# Reading antibody edits against a HicB-like antitoxin

The target is a HicB-like antitoxin of toxin-antitoxin system domain-containing protein: MRRQLTAIIEKEDDGYVSFCPEYDIASQGDTVEEAHKNLQEALELFFETASPQEIQSRYHGEIYITRMDVAFG

The starting antibody Fv, with heavy (H:) and light (L:) chains each numbered sequentially: VH: QVQLVQSGAEVKKPGASVKVSCKASGYTSTSDSIHWVRQAPGQGLEWMGRIYLNDGNTKYAPRLQDRVTMTRDTSTSTVYMELSSLRSEDTAVYYCARLVRQQFFYWGQGTTVTVSS VL: DVVMTQSPLSLPVTLGQPASISCKSSQSRSLRAQSAFLNWFQQRPGQSPRRLIYWNSSLDSGVPDRFSGSGSGTDFTLKISRVEAEDVGVYYCMQDQLGRMTFGQGTRLEIK

Co-folded model of the target and the binder:
């Protein structure tokens, strides 16, 4: 079974943090590619080991990512 | 089934070096990391650094980076931690710990290093 | 540099009663990263450490469900709902920051 999930990756210090908002799971790495791969591994392990109840309780559907034009100054 | 077996106890004099090995038996993965953590007598845990098995990339604690070197031998699934210019405060139990698939954390049995004149 | 501060450092507990250990980080990571990389370890007398909790609140394999972790930001808590004799040992929180691990000073749990 395959699912498409969101990865949000941000620079932090000398590396990167990756986050999946659908399940509130995060990982990290020294490069964007590592942080992405490590997050994928964490998600796959979560689905291998978590109970159906835990999977359901973590799930956040209907996530929207958009840009906003903000005036300031 | 993942097991980390460390080399035996060492007694060293100040100024010498020590090299501790950590062999992962029963399972081999180059995507894993091995961390080294030491514990002086009666004290807490101090992280020393880590090495990736896949590419040998290292990261060291700033306090130790001038004295510690970590290496790997992928053919035997063994990592090594070498600490140079030993001092009496380096007396500790040295643990290797493996982070498997970014999630599972397994510890070796510890290696006692005693530094005395 | 990150400092992890535990309290109390010594925790005598009556068998069967709850126990609570606090851990505070000196630095905030992003909200998601701080909680996601918070771990708890147990070290029984004469043994290597063992991880109890990862991702702040997830029980590691084989860990009894009387252990729980909670918290957010810089403040985290390990709880034992009913202390048993086998729980004697030292407990460490640890923050994993891009592979760098910072341990708290440890909390020694004893049966009084």
């Amino acid at each position: 079974m395959r699912r498409q999930l969101t990865a949000i990756i941000e620079k932090e210090d000398d590396g990167y943090v990756s986050f999946c908002p659908e399940y509130d799971i995060a990982s990290q790495g020294d490069t964007v590619e590592e942080a992405h791969k490590n997050l994928q591994e964490a998600l796959e392990l979560f689905f291998e080991t978590a109970s159906p109840q835990e999977i359901q309780s973590r799930y956040h559907g209907e996530i929207y990512i958009t840009r906003m034009d903000v005036a300031f100054g | 089934q993942v097991q980390l077996v460390q080399s035996g106890a060492e007694v060293k004099k100040p100024g010498a070096s020590v090299k501790v090995s950590c062999k992962a038996s029963g399972y081999t993965s180059t995507s894993d990391s091995i961390h080294w953590v030491r514990q002086a007598p009666g004290q807490g845990l101090e992280w020393m650094g880590r090495i990736y098995l896949n590419d040998g990339n290292t990261k060291y604690a700033p306090r130790l980076q001038d004295r510690v070197t970590m290496t790997r031998d992928t053919s035997t699934s063994t990592v090594y931690m070498e600490l140079s210019s030993l001092r009496s405060e380096d007396t500790a139990v040295y643990y290797c710990a493996r982070l498997v698939r970014q999630q599972f954390f397994y510890w070796g049995q510890g290696t006692t290093v005693t530094v005395s004149s | 540099d990150v400092v992890m501060t535990q309290s109390p450092l010594s925790l005598p507990v009556t068998l069967g009663q709850p126990a609570s250990i606090s851990c505070k980080s000196s630095q905030s990571r992003s909200l998601r990263a701080q909680s996601a990389f918070l771990n708890w370890f147990q070290q029984r007398p004469g043994q290597s450490p063992r991880r109890l909790i990862y991702w702040n609140s997830s029980l590691d394999s084989g860990v009894p469900d009387r252990f729980s972790g909670s918290g957010s930001g810089t403040d985290f808590t390990l709880k034992i709902s009913r202390v048993e004799a086998e729980d004697v040992g030292v407990y460490y929180c640890m923050q994993d920051q891009l592979g760098r691990m910072t341990f708290g000073q440890g909390t020694r749990l004893e049966i009084k």

All structures and binding outcomes here come from a structure prediction model, not from measurement.

## Mutant 1

What does L:Phe37Val do in CDR-L1?

Computed binding goes down, so the starting design remains the parent sequence. The phenylalanine lies against target strand residues Ala26, Ser27 and Gln28. Valine is probably too short to cover that stretch, although the mutant yields no reliable complex to inspect.

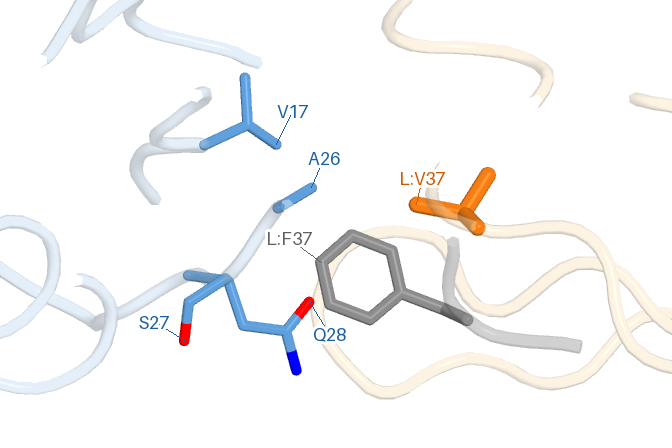
L:Phe37Val (old side chain gray, new orange) beside target Ala26, Ser27 and Gln28 (blue). Each close-up shows one of several predicted models, with close polar atoms joined by dashes; only those that persist from model to model count as bonds in the text.

## Mutant 2

How do H:Ser31Arg, H:Arg101Asn and L:Arg32Pro fare together?

Computed binding holds about level, and none is kept. H:Arg31 forms a salt bridge with target Glu34, where serine only grazed target Lys37. H:Asn101 trades a salt bridge with target Glu48 for hydrogen bonds to target Ser27 and the Asn38 backbone. L:Pro32 still rests on target Phe19. Elsewhere, H:Arg50 and H:Lys59 lose their bridges to target Asp30, perhaps cancelling the gains.

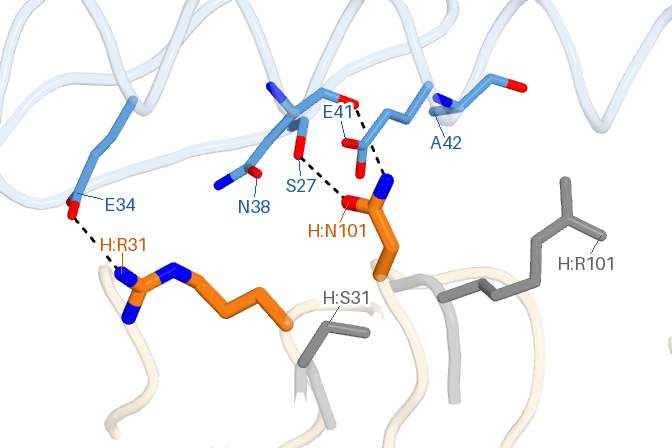
H:Arg101Asn and H:Ser31Arg near target Ser27, Glu34 and Asn38, with the old binder overlaid on the new pose.

## Mutant 3

What follows from H:Arg50Tyr, L:Arg32Thr and L:Trp55Glu?

The set is expected to hurt and is dropped. In the parent sequence, H:Arg50 pairs with target Asp30, L:Arg32 touches target Phe19, and L:Trp55 covers target Ile25, Ala42 and Phe46. Glutamate seems poorly suited to that hydrophobic patch, but with simultaneous edits and no dependable pose, blame cannot be assigned.

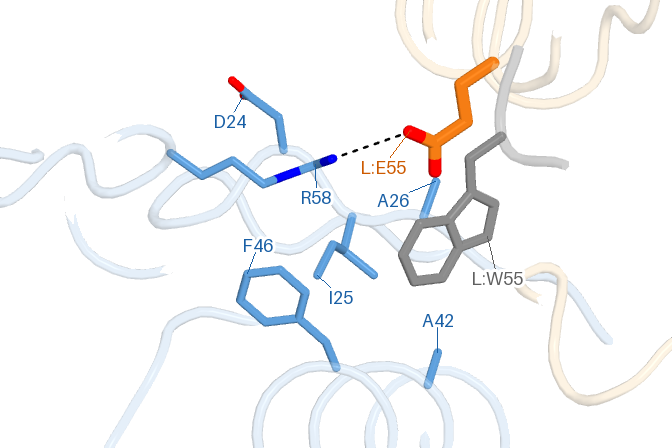
L:Trp55Glu beside target Ile25, Ala42 and Phe46.

## Mutant 4

Do H:Arg101Asn and H:Gln102Tyr, neighbors in CDR-H3, change the prediction?

Computed binding hardly moves, and the parent sequence stays. H:Asn101 leaves target Glu48 for Glu41 and Ala42, while H:Tyr102 moves from target Asn38 to Ser27 and Gln28. New hydrogen bonds appear, but H:Lys59 loses target Asp30 and L:Trp55 loses target Phe46, suggesting an even exchange.

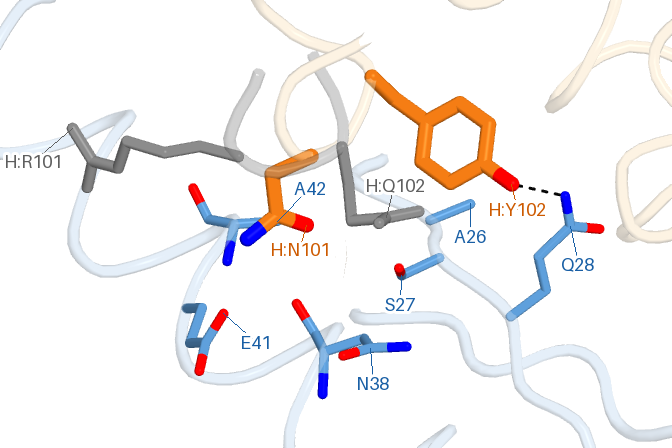
H:Arg101Asn and H:Gln102Tyr near target Ser27, Gln28, Glu41 and Ala42, with the old binder overlaid on the new pose.

## Mutant 5

What happens with L:Phe37His?

Computed binding goes down, and phenylalanine stays. Histidine offers target Ala26, Ser27 and Gln28 a smaller, more polar ring. No convincing complex emerges, which suggests that aromatic character alone is insufficient here.

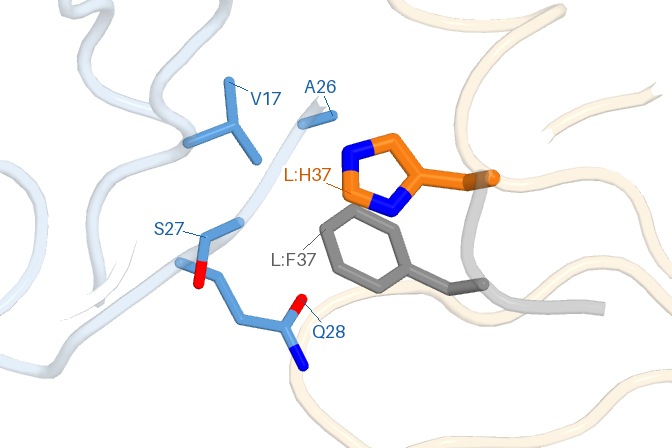
L:Phe37His against target Ala26, Ser27 and Gln28.

## Mutant 6

How does L:Gln97Ser fare in CDR-L3?

It is expected to make little difference and is not kept. The hydrogen bond to target Asp13 disappears, and serine only brushes target Gln28. Either that bond matters little, or a new backbone hydrogen bond from L:Asp96 to target Gln28 compensates.

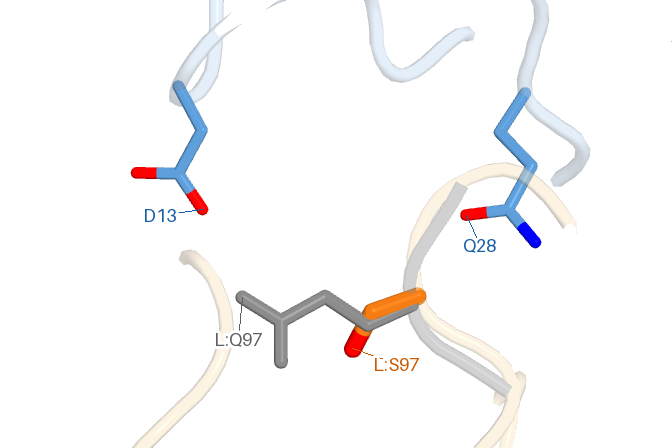
L:Gln97Ser with target Asp13 and Gln28.

## Mutant 7

What comes of adding a hydroxyl through L:Phe37Tyr?

This edit is expected to hurt, so it is discarded. Where phenylalanine meets target Ala26, Ser27 and Gln28, the hydroxyl may crowd the strand or be buried without a partner. The mutant's placement is too uncertain to tell.

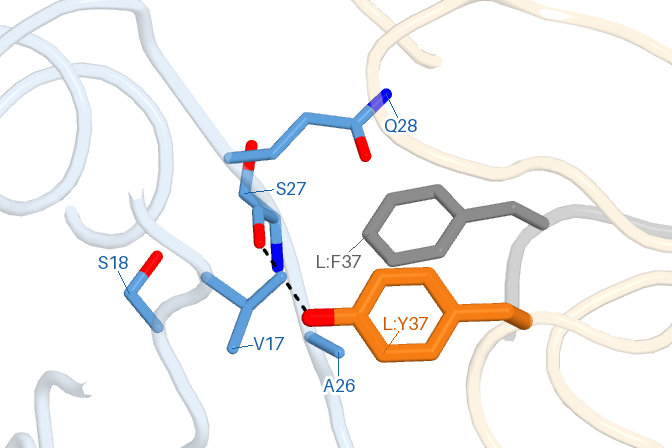
L:Phe37Tyr near target Val17, Ser18, Ala26, Ser27 and Gln28.

## Mutant 8

What is the effect of H:Arg50Asn, L:Phe37Leu and L:Trp55Ile?

Computed binding goes down, leaving the parent sequence in place. The edits remove a charge facing target Asp30 and the rings lying on the target's Ala26 strand and Phe46 patch. Branched side chains may cover these surfaces less well, but there is no trustworthy pose, and the effects cannot be separated.

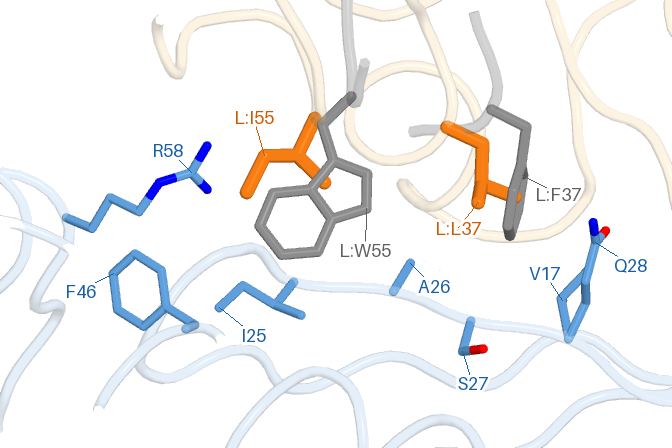
L:Trp55Ile and L:Phe37Leu near target Ile25, Ala26, Gln28 and Phe46.

## Mutant 9

Where does pairing H:Gln102Asn with L:Arg32Leu lead?

Computed binding stays roughly the same, and neither edit is kept. H:Asn102 replaces packing against target Asn38 with hydrogen bonds to Asn38 and Glu41. L:Leu32 retains target Phe19 and adds Ile8, both natural partners for leucine. The lost bridge between H:Lys59 and target Asp30 may offset these additions.

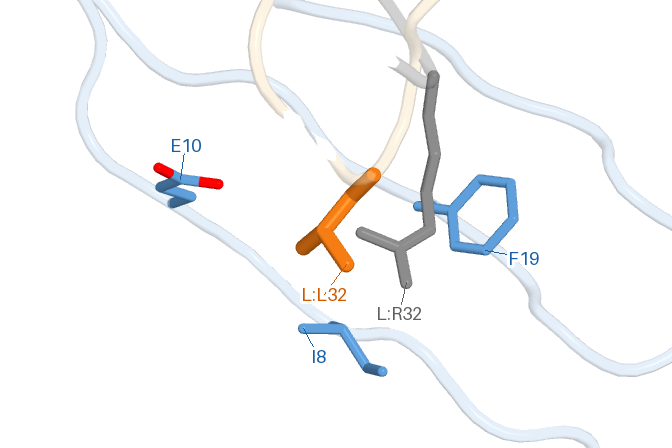
L:Arg32Leu beside target Ile8, Glu10 and Phe19.

## Mutant 10

Does H:Lys59Arg in CDR-H2 make a difference?

It is expected neither to help nor to hurt, so lysine stays. Both side chains form a salt bridge with target Asp30, suggesting that either positive group serves.

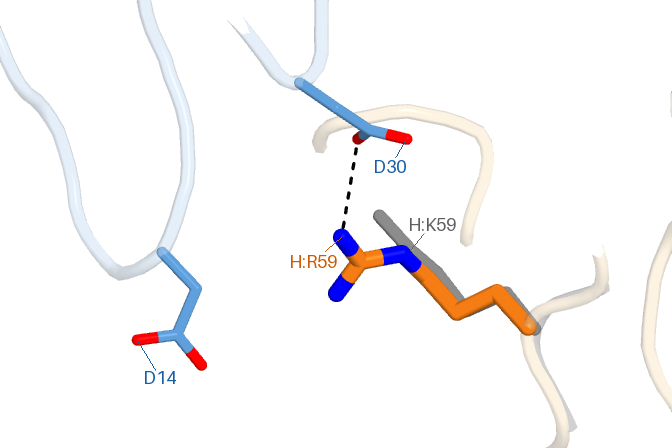
H:Lys59Arg with target Asp14 and Asp30.

## Mutant 11

What does L:Arg32Tyr do by itself?

Computed binding is essentially unchanged, and the edit is set aside. Tyrosine keeps arginine's contact with target Phe19 and reaches Ile8, while L:Arg29 loses its hydrogen bond to target Gln28 and L:Trp55 leaves target Phe46. Extra packing here apparently does not guarantee a net gain.

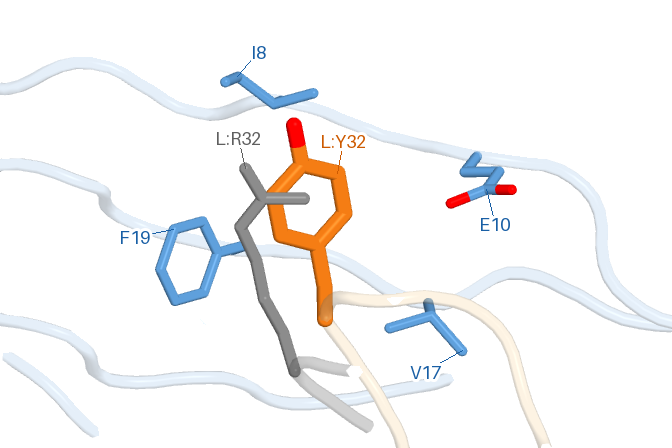
L:Arg32Tyr near target Ile8 and Phe19.

## Mutant 12

How does the combination of H:Lys59Arg, H:Arg101Trp and H:Gln103Ser perform?

It is expected to hurt and is not adopted. Since H:Lys59Arg alone is neutral, suspicion falls on the CDR-H3 edits, which remove the charge paired with target Glu48 and shorten a side chain resting on target Leu45. Tryptophan might also be too bulky, but no reliable pose settles the matter.

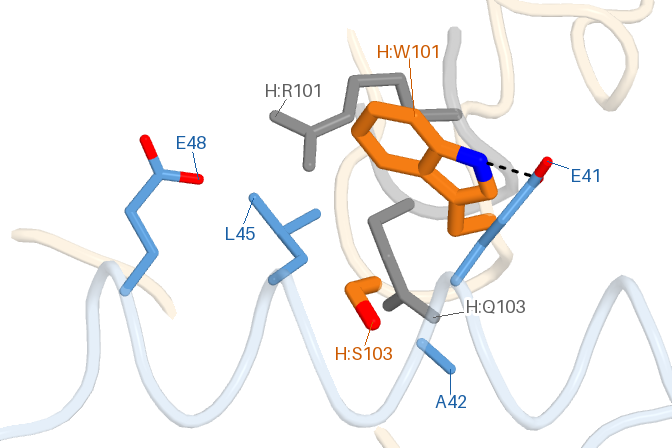
H:Arg101Trp and H:Gln103Ser beside target Ala42, Leu45 and Glu48.

## Mutant 13

What results from L:Gly99Asn in CDR-L3?

Computed binding remains about level, and glycine stays. Either residue merely skims target Gln28. Elsewhere, salt bridges to target Asp30 and Glu48 give way to others with Asp14 and Asp24, a rearrangement that the local contacts do not explain.

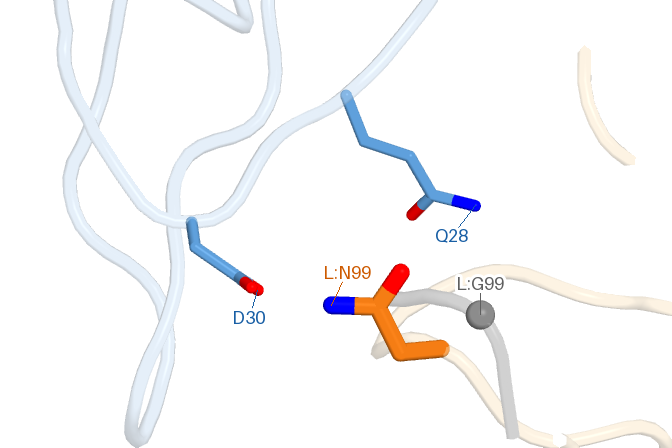
L:Gly99Asn near target Gln28 and Asp30.

## Mutant 14

What do H:Tyr52Lys and L:Arg32Leu do together?

Computed binding goes up, and this mutant becomes the parent sequence. In CDR-H2, tyrosine scarcely reached target Asp30 and Glu34, whereas the positively charged lysine forms salt bridges with both. L:Leu32 extends its position's contact from target Phe19 to Ile8 and Glu10. Because the leucine also appears in the neutral mutant 9, lysine is the likelier contributor, though neither edit is tested alone.

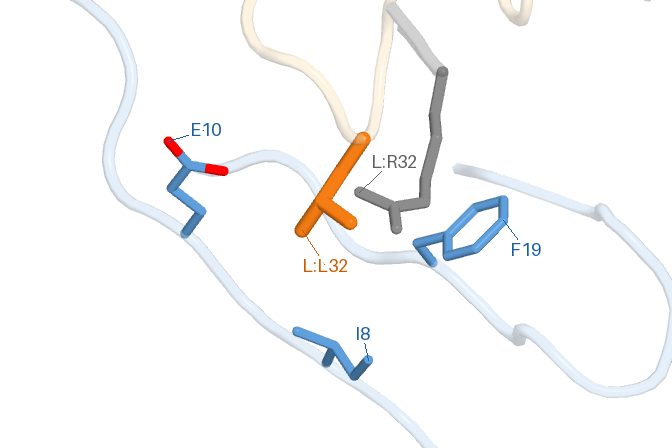
L:Arg32Leu with target Ile8, Glu10 and Phe19.

## Mutant 15

How does H:Arg101Asn behave alone in this parent sequence?

It is expected to help and is carried forward. Arginine lay against target Leu45 and paired with Glu48. Asparagine instead hydrogen-bonds to target Ser27 and the Asn38 backbone and packs against Ala42, while H:Gln103 gains a hydrogen bond to the target Ala42 backbone.

A short amide seems to fit well between strand and helix. Mutants 2 and 4 contain the same edit without benefit, so their companion edits may mask it, or it may depend on those adopted in mutant 14.

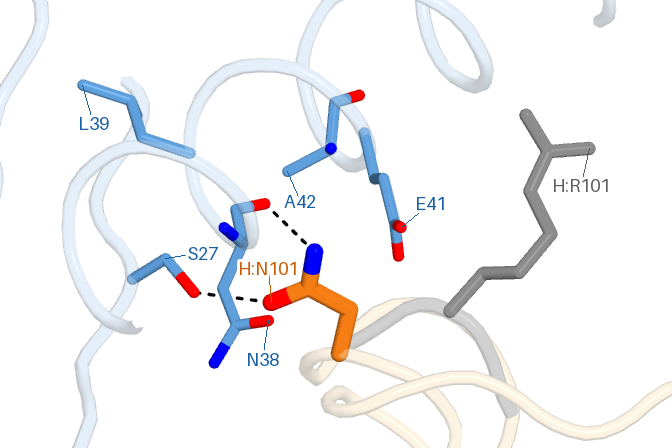
H:Arg101Asn among target Ser27, Asn38 and Ala42, with the old binder overlaid on the new pose.

## Mutant 16

What is the effect of H:Gln103Leu with L:Leu31Pro?

Computed binding goes up, and both enter the parent sequence. H:Leu103 gives up the hydrogen bond to the target Ala42 backbone but still contacts Ala42 and Leu45, a nonpolar helix face that plausibly prefers leucine.

L:Pro31 lightly touches target Glu10, where leucine had no lasting contact. Proline may steady CDR-L1, since L:Arg29 and L:Ser30 gain hydrogen bonds to target Gln28 and Glu12, respectively. Either edit could account for the gain.

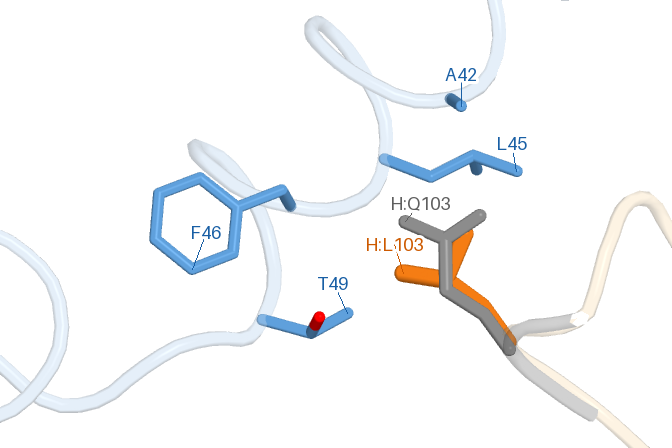
H:Gln103Leu against target Ala42, Leu45 and Phe46.

## Mutant 17

What happens when H:Thr30Trp, L:Ala36Arg and L:Ser58Arg are combined?

Together they are expected to help, and all join the parent sequence. In CDR-H1, H:Trp30 preserves threonine's contacts with target Lys37 and Asn38 and extends onto Glu34. L:Ala36 only grazed target Ala26, but arginine lies along Ala26 and Phe19 and pairs with Asp24. In CDR-L2, L:Arg58 exchanges hydrogen bonds to target Glu54 and Arg58 for a salt bridge with Glu54 and packing against it and Phe46.

Arginine's long stem and charged tip seem suited to places where an aromatic residue adjoins an acid, though the individual contributions are unknown.

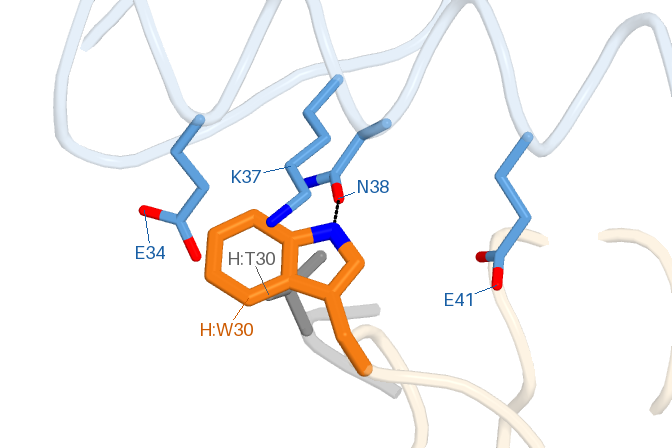
H:Thr30Trp beside target Glu34, Lys37 and Asn38.

## Mutant 18

How do H:Val100Ile, L:Phe37Ser and L:Asp96Glu fare?

Computed binding goes down sharply, and none is kept. H:Ile100 loses a marginal contact with target Leu45. L:Ser37 gives up all the packing against target Val17, Ala26, Ser27 and Gln28. L:Glu96 still hydrogen-bonds to target Gln28 but loses the backbone bond, and H:Arg50 parts from target Asp30. Removing the phenylalanine is a likely cause, given mutants 1, 5 and 7, but the other edits may contribute.

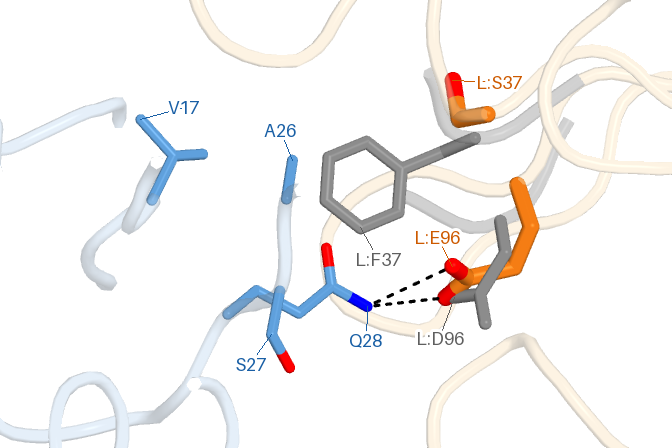
L:Phe37Ser and L:Asp96Glu near target Val17, Ala26, Ser27 and Gln28.

## What the predictions favor

Mutant 17 is the best overall, with a confidently modelled interface and computed binding far above the start. It carries H:Thr30Trp, H:Tyr52Lys, H:Arg101Asn, H:Gln103Leu, L:Leu31Pro, L:Arg32Leu, L:Ala36Arg and L:Ser58Arg.

Its sequence is: VH: QVQLVQSGAEVKKPGASVKVSCKASGYTSWSDSIHWVRQAPGQGLEWMGRIKLNDGNTKYAPRLQDRVTMTRDTSTSTVYMELSSLRSEDTAVYYCARLVNQLFFYWGQGTTVTVSS VL: DVVMTQSPLSLPVTLGQPASISCKSSQSRSPLAQSRFLNWFQQRPGQSPRRLIYWNSRLDSGVPDRFSGSGSGTDFTLKISRVEAEDVGVYYCMQDQLGRMTFGQGTRLEIK

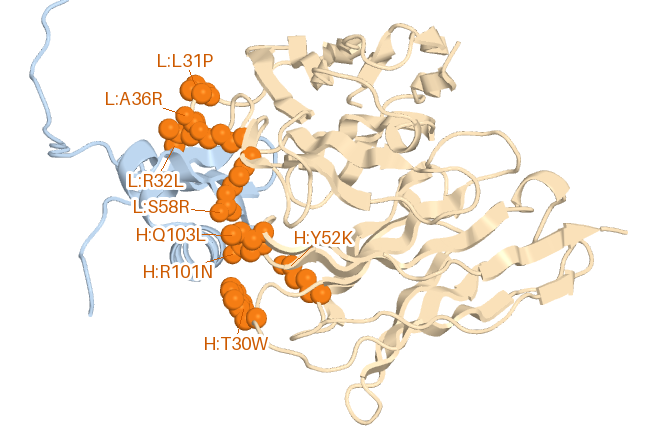
The final complex, with the target pale blue, the binder pale orange and side chains that differ from the start as orange spheres.

Along the target's strands, the predictions favor L:Phe37 over Val17 and Ala26 through Gln28, with L:Asp96 and L:Leu98 hydrogen-bonding to target Gln28. The small amide of H:Asn101 links strand and helix. Hydrophobic H:Leu103, H:Phe104 and L:Trp55 cover the surface around target Leu45 and Phe46, while H:Trp30 lies on target Glu34 and Lys37.

Around this core, the favored design meets acids with positive charges: H:Arg50, H:Lys52 and H:Lys59 at target Asp30, L:Arg29 at target Glu12, L:Arg36 at target Asp24, and L:Arg58 at target Glu54. Positions L:32, L:97 and L:99 appear more tolerant of change.

The clearest thing to avoid is replacing L:Phe37, where even tyrosine or histidine lowers computed binding. Replacing L:Trp55 or H:Arg50, or combining a bulky H:101 with a small H:103, also looks unfavorable, although that evidence comes only from grouped edits.